Scientist: A methionine sits in the middle of this site, a greasy side chain on a helix lined with glutamates. The target is a phosphopantetheine-binding protein from Alphaproteobacteria, and the binder is a nanobody, numbered sequentially rather than by an antibody scheme.

Target: MTTEIETKVISAIVELLDMDDASAVTSKTRIEDDLGIDSGLLLELFMMLEEQVPDLEIEPAELRPEQFATVESFAALIQSCTKEKVPA

Starting nanobody: QVQLQESGGGLVQAGGSLRLSCAASGRTDSLKAMGWFRQAPGKEREFVAAISWRLGLSYDADSVKGRFAISRDNAKNTVYLQMNSLKPEDTAVYYCAALTEYRGITSAEEYAYWGQGTQVTVSS

The two are predicted to dock like this:
């Protein structure tokens, strides 16, 4: 569910930035503009989410900046990148 | 448990190019990222670039952005550092390193495994 993934995104951000709590981070929070997460920290955020989201697969060449502009857009990106588990 | 072997270093004229390779062997299933660091005489080890092991996402330090590119070959468990437009200030020993955590990609102290280093010398 998008809400479940969004919760994981917020939790990862809180851990990445060593925040006291998650109260300042909402679905509308801008990842770079509000939180200062640059491309290096963004890579760490992706790796943290790989641990928490099973079968996460990303195509680096297909990423667009608007997909990780806010918490909710990033959560939607992560949700769309979950590998299908239907066997062949 | 993880062994890293660099290759590709050498002497090159300013403006030239080199490609470094780092082959990983052993128990690589725990790796989260691979990185390149460099150390010039009398300076601290400096982050150059990193690539996520499974996702293939990369990050370059500002000092090399646009000139260096990190990549990986999944079939060979190998990462590469393509170094273009080399400058004398790029002269250093370049180290390959492997990260087993998902934090600290630019922090040398967070990397668990290291190669022995390969010398890159850029003459003016």
């Amino acid at each position: 569910m998008t809400t479940e993934i969004e919760t994981k995104v917020i939790s990862a951000i809180v851990e990445l930035l060593d925040m006291d709590d998650a109260s300042a981070v909402t679905s509308k929070t801008r990842i770079e503009d509000d939180l200062g997460i640059d491309s290096g920290l963004l890579l760490e955020l992706f790796m943290m989410l790989e641990e928490q989201v099973p079968d996460l697969e990303i195509e680096p060449a297909e990423l667009r900046p608007e997909q990780f502009a806010t918490v909710e857009s990033f959560a939607a990106l992560i949700q769309s990148c979950t590998k299908e588990k239907v066997p062949a | 448990q993880v062994q890293l072997q660099e290759s590709g270093g050498g002497l090159v004229q300013a403006g030239g190019s080199l490609r470094l390779s780092c082959a990983a062997s052993g128990r690589t299933d725990s790796l989260k990222a691979m990185g390149w660091f460099r150390q010039a005489p009398g300076k601290e080890r400096e982050f150059v670039a990193a690539i996520s092991w499974r996702l293939g996402l990369s990050y370059d330090a500002d000092s090399v952005k646009g000139r260096f590119a990190i990549s990986r070959d999944n079939a060979k468990n190998t990462v590469y550092l393509q170094m273009n437009s080399l400058k004398p200030e790029d002269t250093a020993v370049y180290y390959c390193a492997a990260l087993t955590e998902y934090r600290g990609i630019t922090s040398a102290e967070e990397y668990a495994y290291w190669g022995q280093g390969t010398q890159v010398t850029v003459s003016s």

How do they meet?

Colleague: Every structure and binding effect here is computed, not measured in a laboratory. That methionine is the target's Met47, touched by binder Ser52 in CDR2 and Tyr102 in CDR3. The binder's CDR2 leucines, Leu55 and Leu57, cover a hydrophobic patch around target Phe46. Binder Lys32, Arg54 and Arg103 pair with the target's Glu51, Glu50 and Asp18, respectively. Each mutant is compared with the parent, the best design up to that point.

Scientist: What happens with L55I and G104N together?

Colleague: Predicted affinity falls sharply. In the parent, binder Leu55 rests on target Phe46, Glu50 and Ile58, while the backbone of CDR3's Gly104 hydrogen-bonds to target Glu44. The mutant has no reliable docked arrangement, so neither replacement can be singled out.

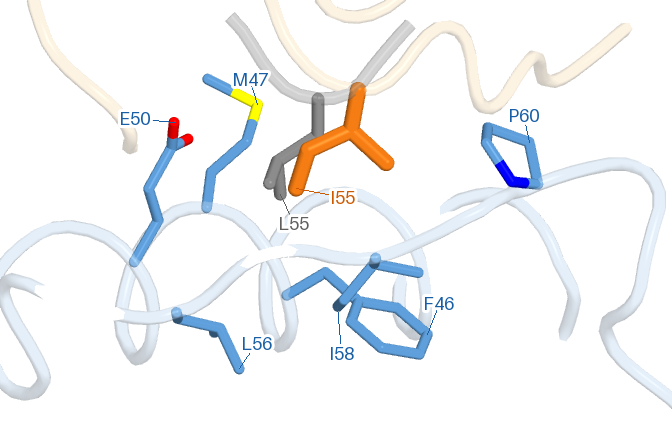
L55I is shown near target Phe46, Glu50 and Ile58, with the old side chain gray, the new one orange and target residues blue. Dashes in these pictures mark polar contacts in a single prediction; the description keeps to bonds found in a majority of the models.

Scientist: And Y102S, in CDR3?

Colleague: It is predicted to boost binding, and this mutant becomes the parent. The tyrosine lies against target Met47, Met48 and Glu51. Serine still touches both methionines and adds hydrogen bonds to Glu51 and the Met47 backbone. Binder Ala33 now reaches Met47, and Arg103 leans on target Leu16, suggesting that a smaller residue lets the loops settle closer.

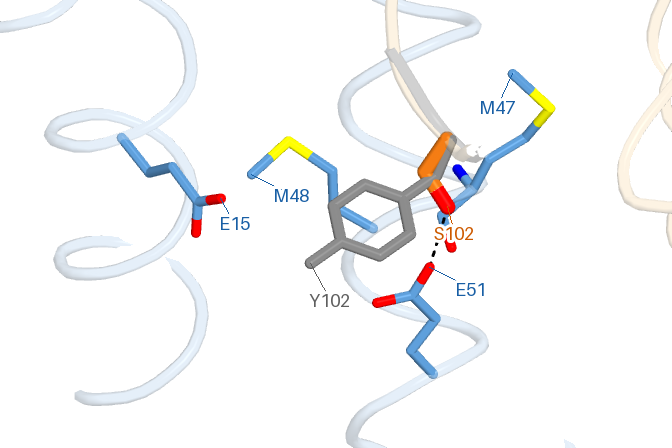
Y102S is shown with target Met47, Met48 and Glu51.

Scientist: What does Y59W do in CDR2?

Colleague: It is predicted to diminish binding greatly. Like the tyrosine, tryptophan sits on target Ser39 and Gly40, and it even adds a hydrogen bond to Ser39. However, binder Ile105 loses contact with Gly40. The larger ring may crowd this end of the helix, though the contacts hardly explain so large a drop.

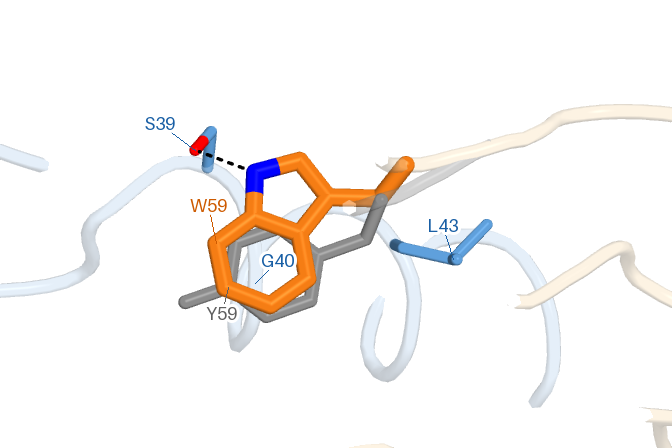
Y59W is shown with target Ser39, Gly40 and Leu43.

Scientist: How about L57R with I105V?

Colleague: Predicted affinity falls a long way. Binder Leu57 covers target Leu43, Phe46 and Pro60; arginine keeps only Phe46 of those and reaches Leu63. In CDR3, Val105 retains the backbone bond to target Glu44 but trades Gly40 for Met47. Binder Arg54 gains hydrogen bonds to the target backbone, yet these evidently don't compensate. A charge on the greasy patch is a plausible cost, although the valine may contribute.

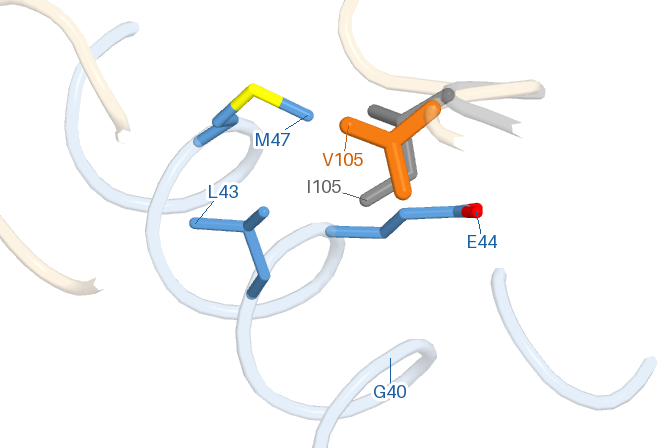
I105V is shown with target Gly40, Leu43, Glu44 and Met47.

Scientist: Suppose we combine R103V and I105N.

Colleague: The pair is predicted to diminish binding severely, leaving no credible pose. The parent's Arg103 forms salt bridges with target Asp18 and Glu44 and hydrogen-bonds to the backbone of Glu15 and Leu16. Its Ile105 lies on target Gly40, Leu43 and Glu44. Valine cannot supply that charge, and asparagine is a poor partner for a leucine, so either could matter.

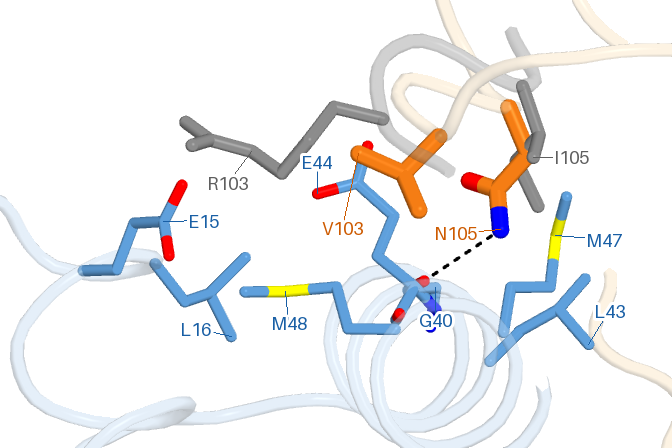
R103V and I105N are shown with target Glu15, Leu16, Leu43 and Glu44.

Scientist: What about L55Y, L57G, Y59S and I105T?

Colleague: There is a large fall in predicted affinity. Binder Tyr55 spreads further than leucine, adding target Leu43 and Pro60, and Thr105 gains a hydrogen bond to target Glu44. But Gly57 and Ser59 only graze surfaces their predecessors covered, and Arg54 loses its salt bridge to target Glu50. The additions apparently cannot repay those losses.

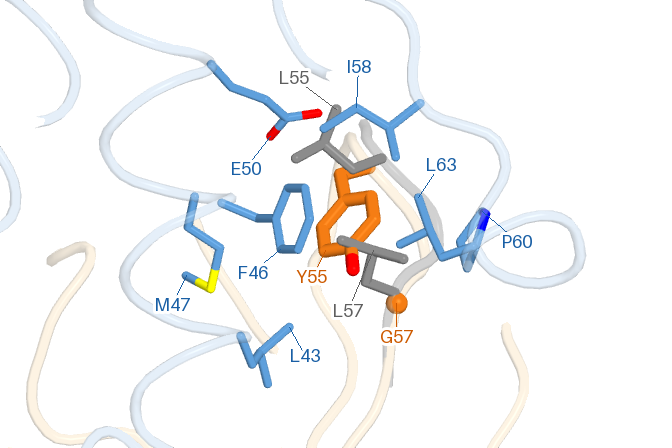
L55Y and L57G are shown with target Leu43, Phe46, Ile58 and Pro60.

Scientist: And L55I by itself?

Colleague: Predicted affinity falls. Isoleucine touches the same target residues as leucine, Phe46, Glu50 and Ile58, but binder Ala33 loses Met47 and Ser102 loses its bond to that methionine's backbone. Branching nearer the main chain may shift how the nanobody sits, so hydrophobicity alone seems insufficient here.

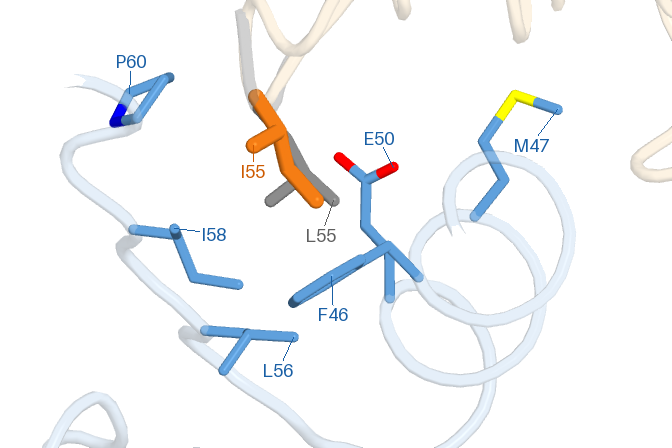
L55I is shown with target Phe46, Glu50 and Ile58.

Scientist: How does CDR2 respond to S52G, R54F, G56N and Y59S?

Colleague: Together they are predicted to diminish binding markedly. Binder Gly52 gives up serine's contact with target Met47, and Phe54 cannot replace arginine's salt bridge to target Glu50. Binder Asn56 does meet target Pro60, and Ser59 hydrogen-bonds to target Ser39 and Gly40. Still, both CDR2 leucines lose a contact, which suggests a looser fit overall.

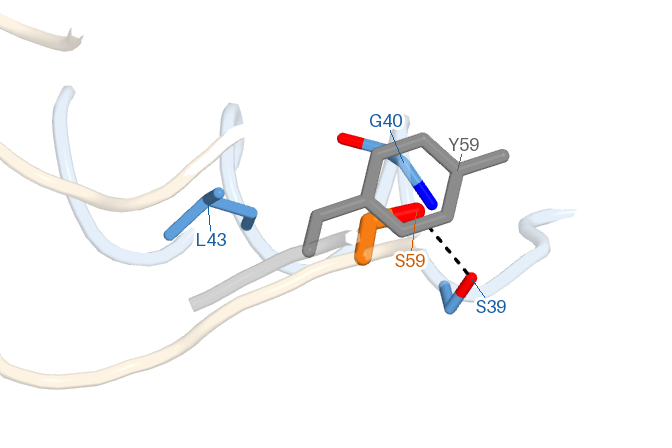
Y59S is shown with target Ser39, Gly40 and Leu43.

Scientist: What of R54L, Y59N, S102G and R103K?

Colleague: Predicted affinity falls steeply, and no dependable complex emerges. The replacements remove the charge facing target Glu50, the ring over Ser39 and Gly40, and the hydroxyl beside Glu51. Lysine keeps binder position 103 positive but offers fewer hydrogen-bond donors than arginine. Their separate effects are unknown.

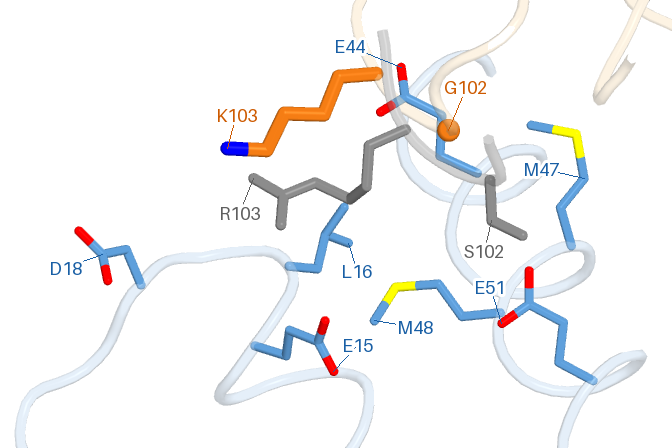
R103K and S102G are shown with target Asp18, Glu44, Met47 and Glu51.

Scientist: Take L57F with G104K.

Colleague: This mutant is predicted to diminish binding. Binder Phe57 adds target Ile58 and Leu63 to leucine's contacts, Lys104 keeps the backbone bond to target Glu44, and Arg54 gains a salt bridge to target Glu57. Meanwhile binder Leu55 comes off target Phe46, and Ala33 and Ser102 each lose a contact with Met47. Extra reach at the edge may come at the center's expense.

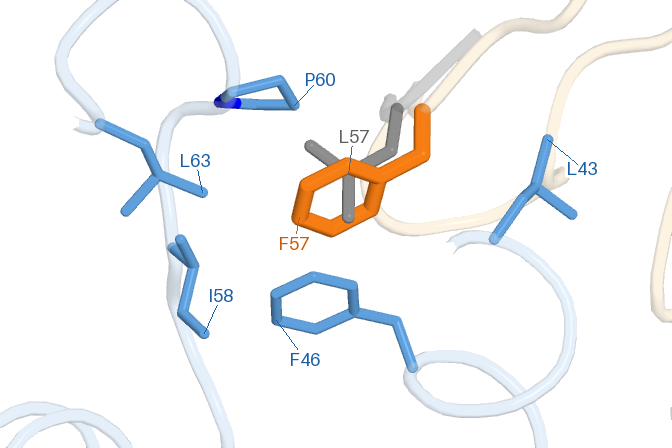
L57F is shown with target Phe46, Ile58, Pro60 and Leu63.

Scientist: And K32I, in CDR1, with S102G?

Colleague: Predicted affinity falls heavily. Binder Lys32 and Ser102 both engage target Glu51, through a salt bridge and a hydrogen bond. Ile32 merely brushes Met47, and Gly102 makes no lasting contact. Binder Arg103 also shifts from target Leu16 toward Glu15. Leaving Glu51 without either partner is a likely cost.

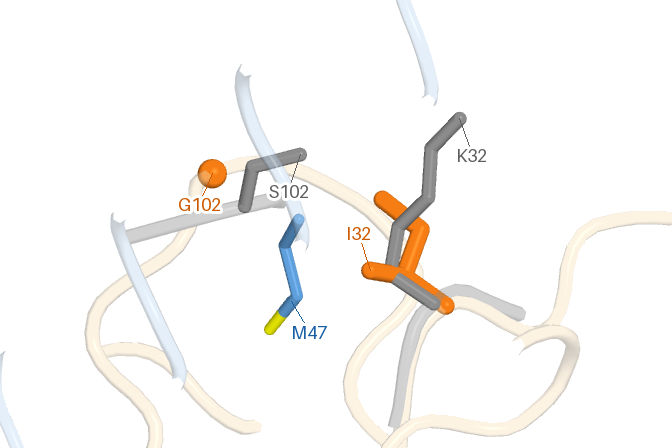
S102G and K32I are shown near target Met47, with the old binder laid onto the new pose.

Scientist: What comes of S102P and G104Y?

Colleague: Predicted affinity rises, and both replacements pass into the new parent. Proline gives up serine's hydrogen bonds but nestles against target Met47, Met48 and Glu51. Binder Tyr104 holds the same backbone bond to target Glu44 as glycine. Binder Arg103 gains packing against Glu44 while losing its bond to the Glu15 backbone. Both replacements restrict the main chain and may steady CDR3, but the credit can't be divided.

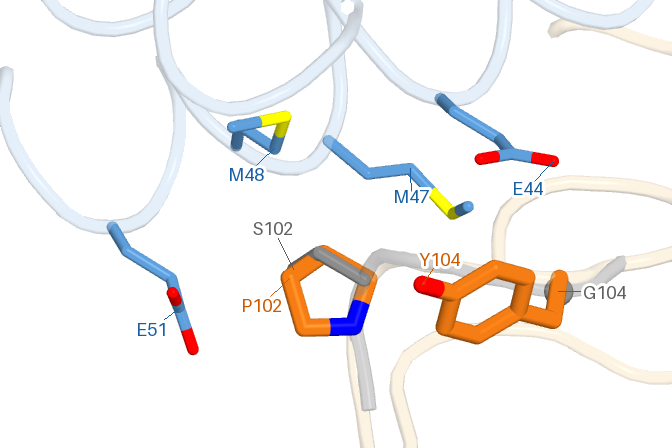
S102P and G104Y are shown with target Glu44, Met47, Met48 and Glu51.

Scientist: Does S58R change anything?

Colleague: Predicted affinity is essentially unchanged, so the parent stays. Serine and arginine alike only skim target Leu43 from this CDR2 position, and the added charge finds no acidic partner.

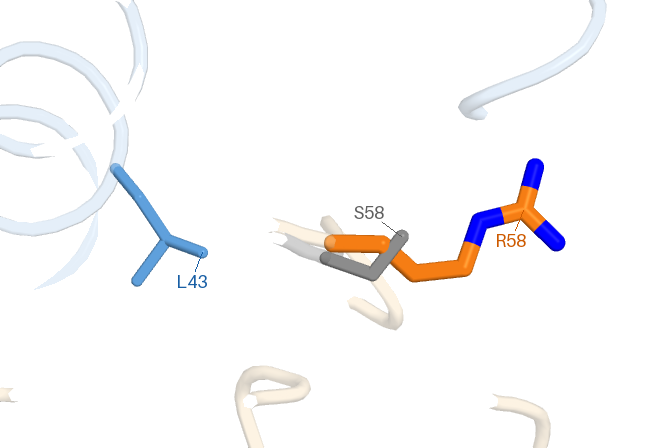
S58R is shown with target Leu43.

Scientist: What about M34V, S58R, Y59L and E101G together?

Colleague: The combination is predicted to boost binding, and all four carry forward. Binder Leu59 covers target Ser39 and Gly40 as tyrosine does, Arg58 stays marginal, and CDR1 position 34 has no steady contact either way. In CDR3, E101G removes a negative charge near target Glu51. Binder Lys32 now bridges to target Glu50 and engages Met47, including its backbone, while Ala33 and Ile105 each shed a contact. Relief of repulsion is a reasonable explanation, but E101G isn't tested alone.

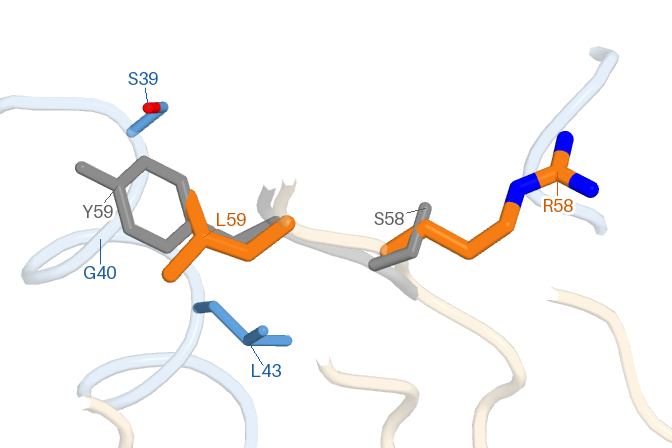
Y59L and S58R are shown with target Ser39, Gly40 and Leu43.

Scientist: And reversing one of those, with L59Y?

Colleague: Predicted affinity holds about level, and the parent keeps leucine. Either side chain covers target Ser39 and Gly40. Tyrosine restores binder Ala33's contact with target Met47 and Ile105's with Gly40, to no clear benefit. With S58R also neutral on its own, the earlier gain probably comes from E101G, M34V or both.

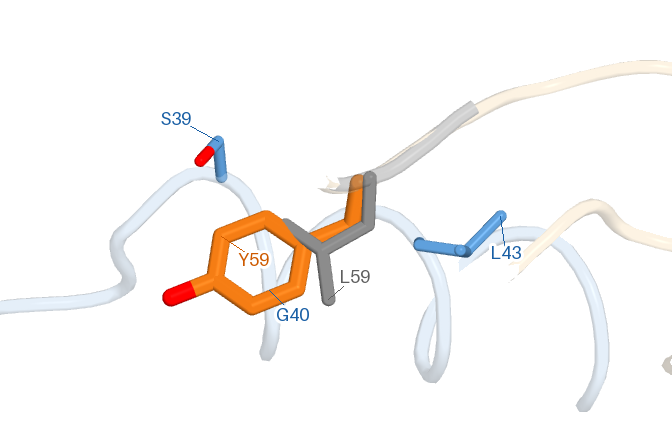
L59Y is shown with target Ser39, Gly40 and Leu43.

Scientist: How do P102E and R103W fare?

Colleague: They are predicted to diminish binding drastically, with no convincing pose. Glutamate brings a negative charge to where proline meets target Glu51 and the methionines, and tryptophan cannot form arginine's salt bridge to target Glu44. Both changes plausibly suit this acidic surface poorly.

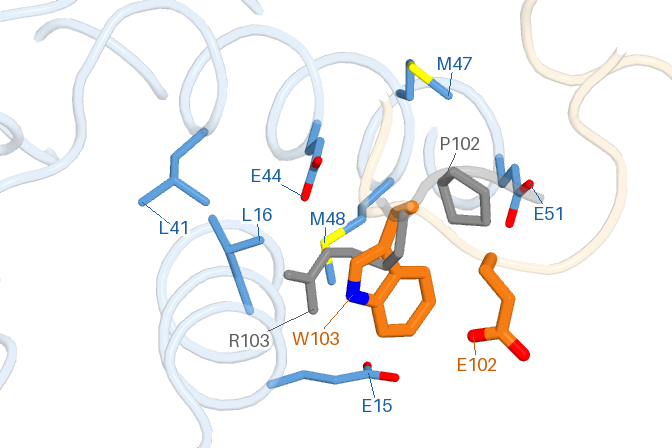
R103W and P102E are shown with target Glu44, Met47, Met48 and Glu51.

Scientist: Consider S52H, R54D, P102I and R103K.

Colleague: Predicted affinity falls far below the parent's, and the nanobody's placement is uncertain. Aspartate would face target Glu50 with a like charge, where arginine forms a salt bridge. Histidine and isoleucine add bulk near target Met47, and lysine alters the pairing with Glu44. Any of these could contribute.

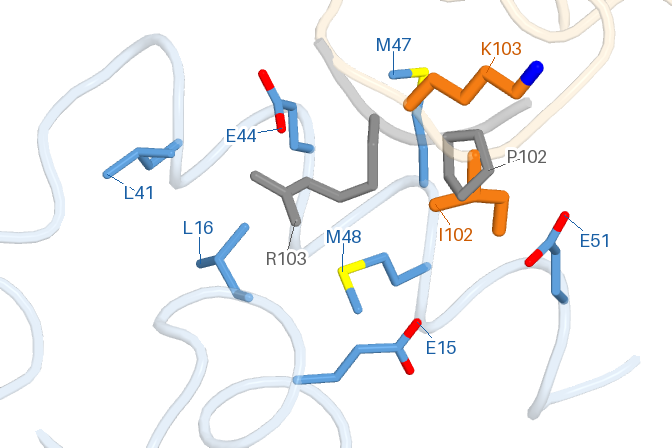
P102I and R103K are shown near target Glu44, Met47 and Met48, with the mutant laid onto the earlier design's pose.

Scientist: And A33D, R54Y, G56F and L57Y?

Colleague: Again predicted affinity falls sharply, without a trustworthy pose. Binder Ala33 and Gly56 lie just at the fringe of target Met47 and Pro60, and they become charged and bulky, respectively. The tyrosines replace the salt bridge to target Glu50 and the leucine on Leu43, Phe46 and Pro60. Crowding and lost charge pairing are both possible causes.

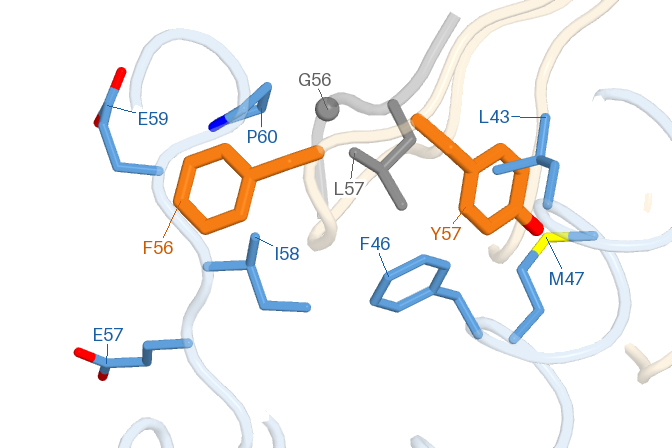
L57Y and G56F are shown near target Leu43, Phe46 and Pro60, with the mutant laid onto the earlier design's pose.

Scientist: Which design comes out best overall?

Colleague: The one carrying M34V, S58R, Y59L, E101G, Y102P and G104Y. Its predicted affinity is far above the starting nanobody's, and its modelled interface is confident.

Final nanobody: QVQLQESGGGLVQAGGSLRLSCAASGRTDSLKAVGWFRQAPGKEREFVAAISWRLGLRLDADSVKGRFAISRDNAKNTVYLQMNSLKPEDTAVYYCAALTGPRYITSAEEYAYWGQGTQVTVSS

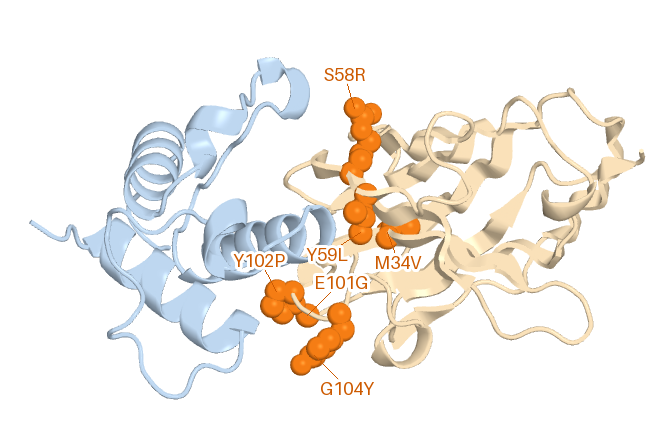
The whole final complex is shown with the target pale blue, the binder pale orange and side chains that differ from the start as orange spheres.

Scientist: So what does this target want from a binder?

Colleague: The predictions favor a close hydrophobic fit ringed by positive charge. Against target Met47 and Met48, binder position 102 does best with a compact side chain, proline or serine, with Ser52 on Met47 as well. Leucines at binder positions 55 and 57 suit the patch around target Phe46, and either leucine or tyrosine at 59 covers Ser39 and Gly40. Binder Ile105 rests on target Leu43 and joins residue 104 in backbone hydrogen bonds to Glu44.

Around that core, the favored design keeps Lys32 and Arg54 by target Glu50 and Glu51, and Arg103 on Glu44. Every mutant replacing one of those three fares much worse in the predictions, though always alongside other changes. The predictions argue against isoleucine at binder position 55 and tryptophan at 59 and, less directly, against acidic residues near target Glu50 and Glu51 or extra edge contacts that loosen the fit on Met47.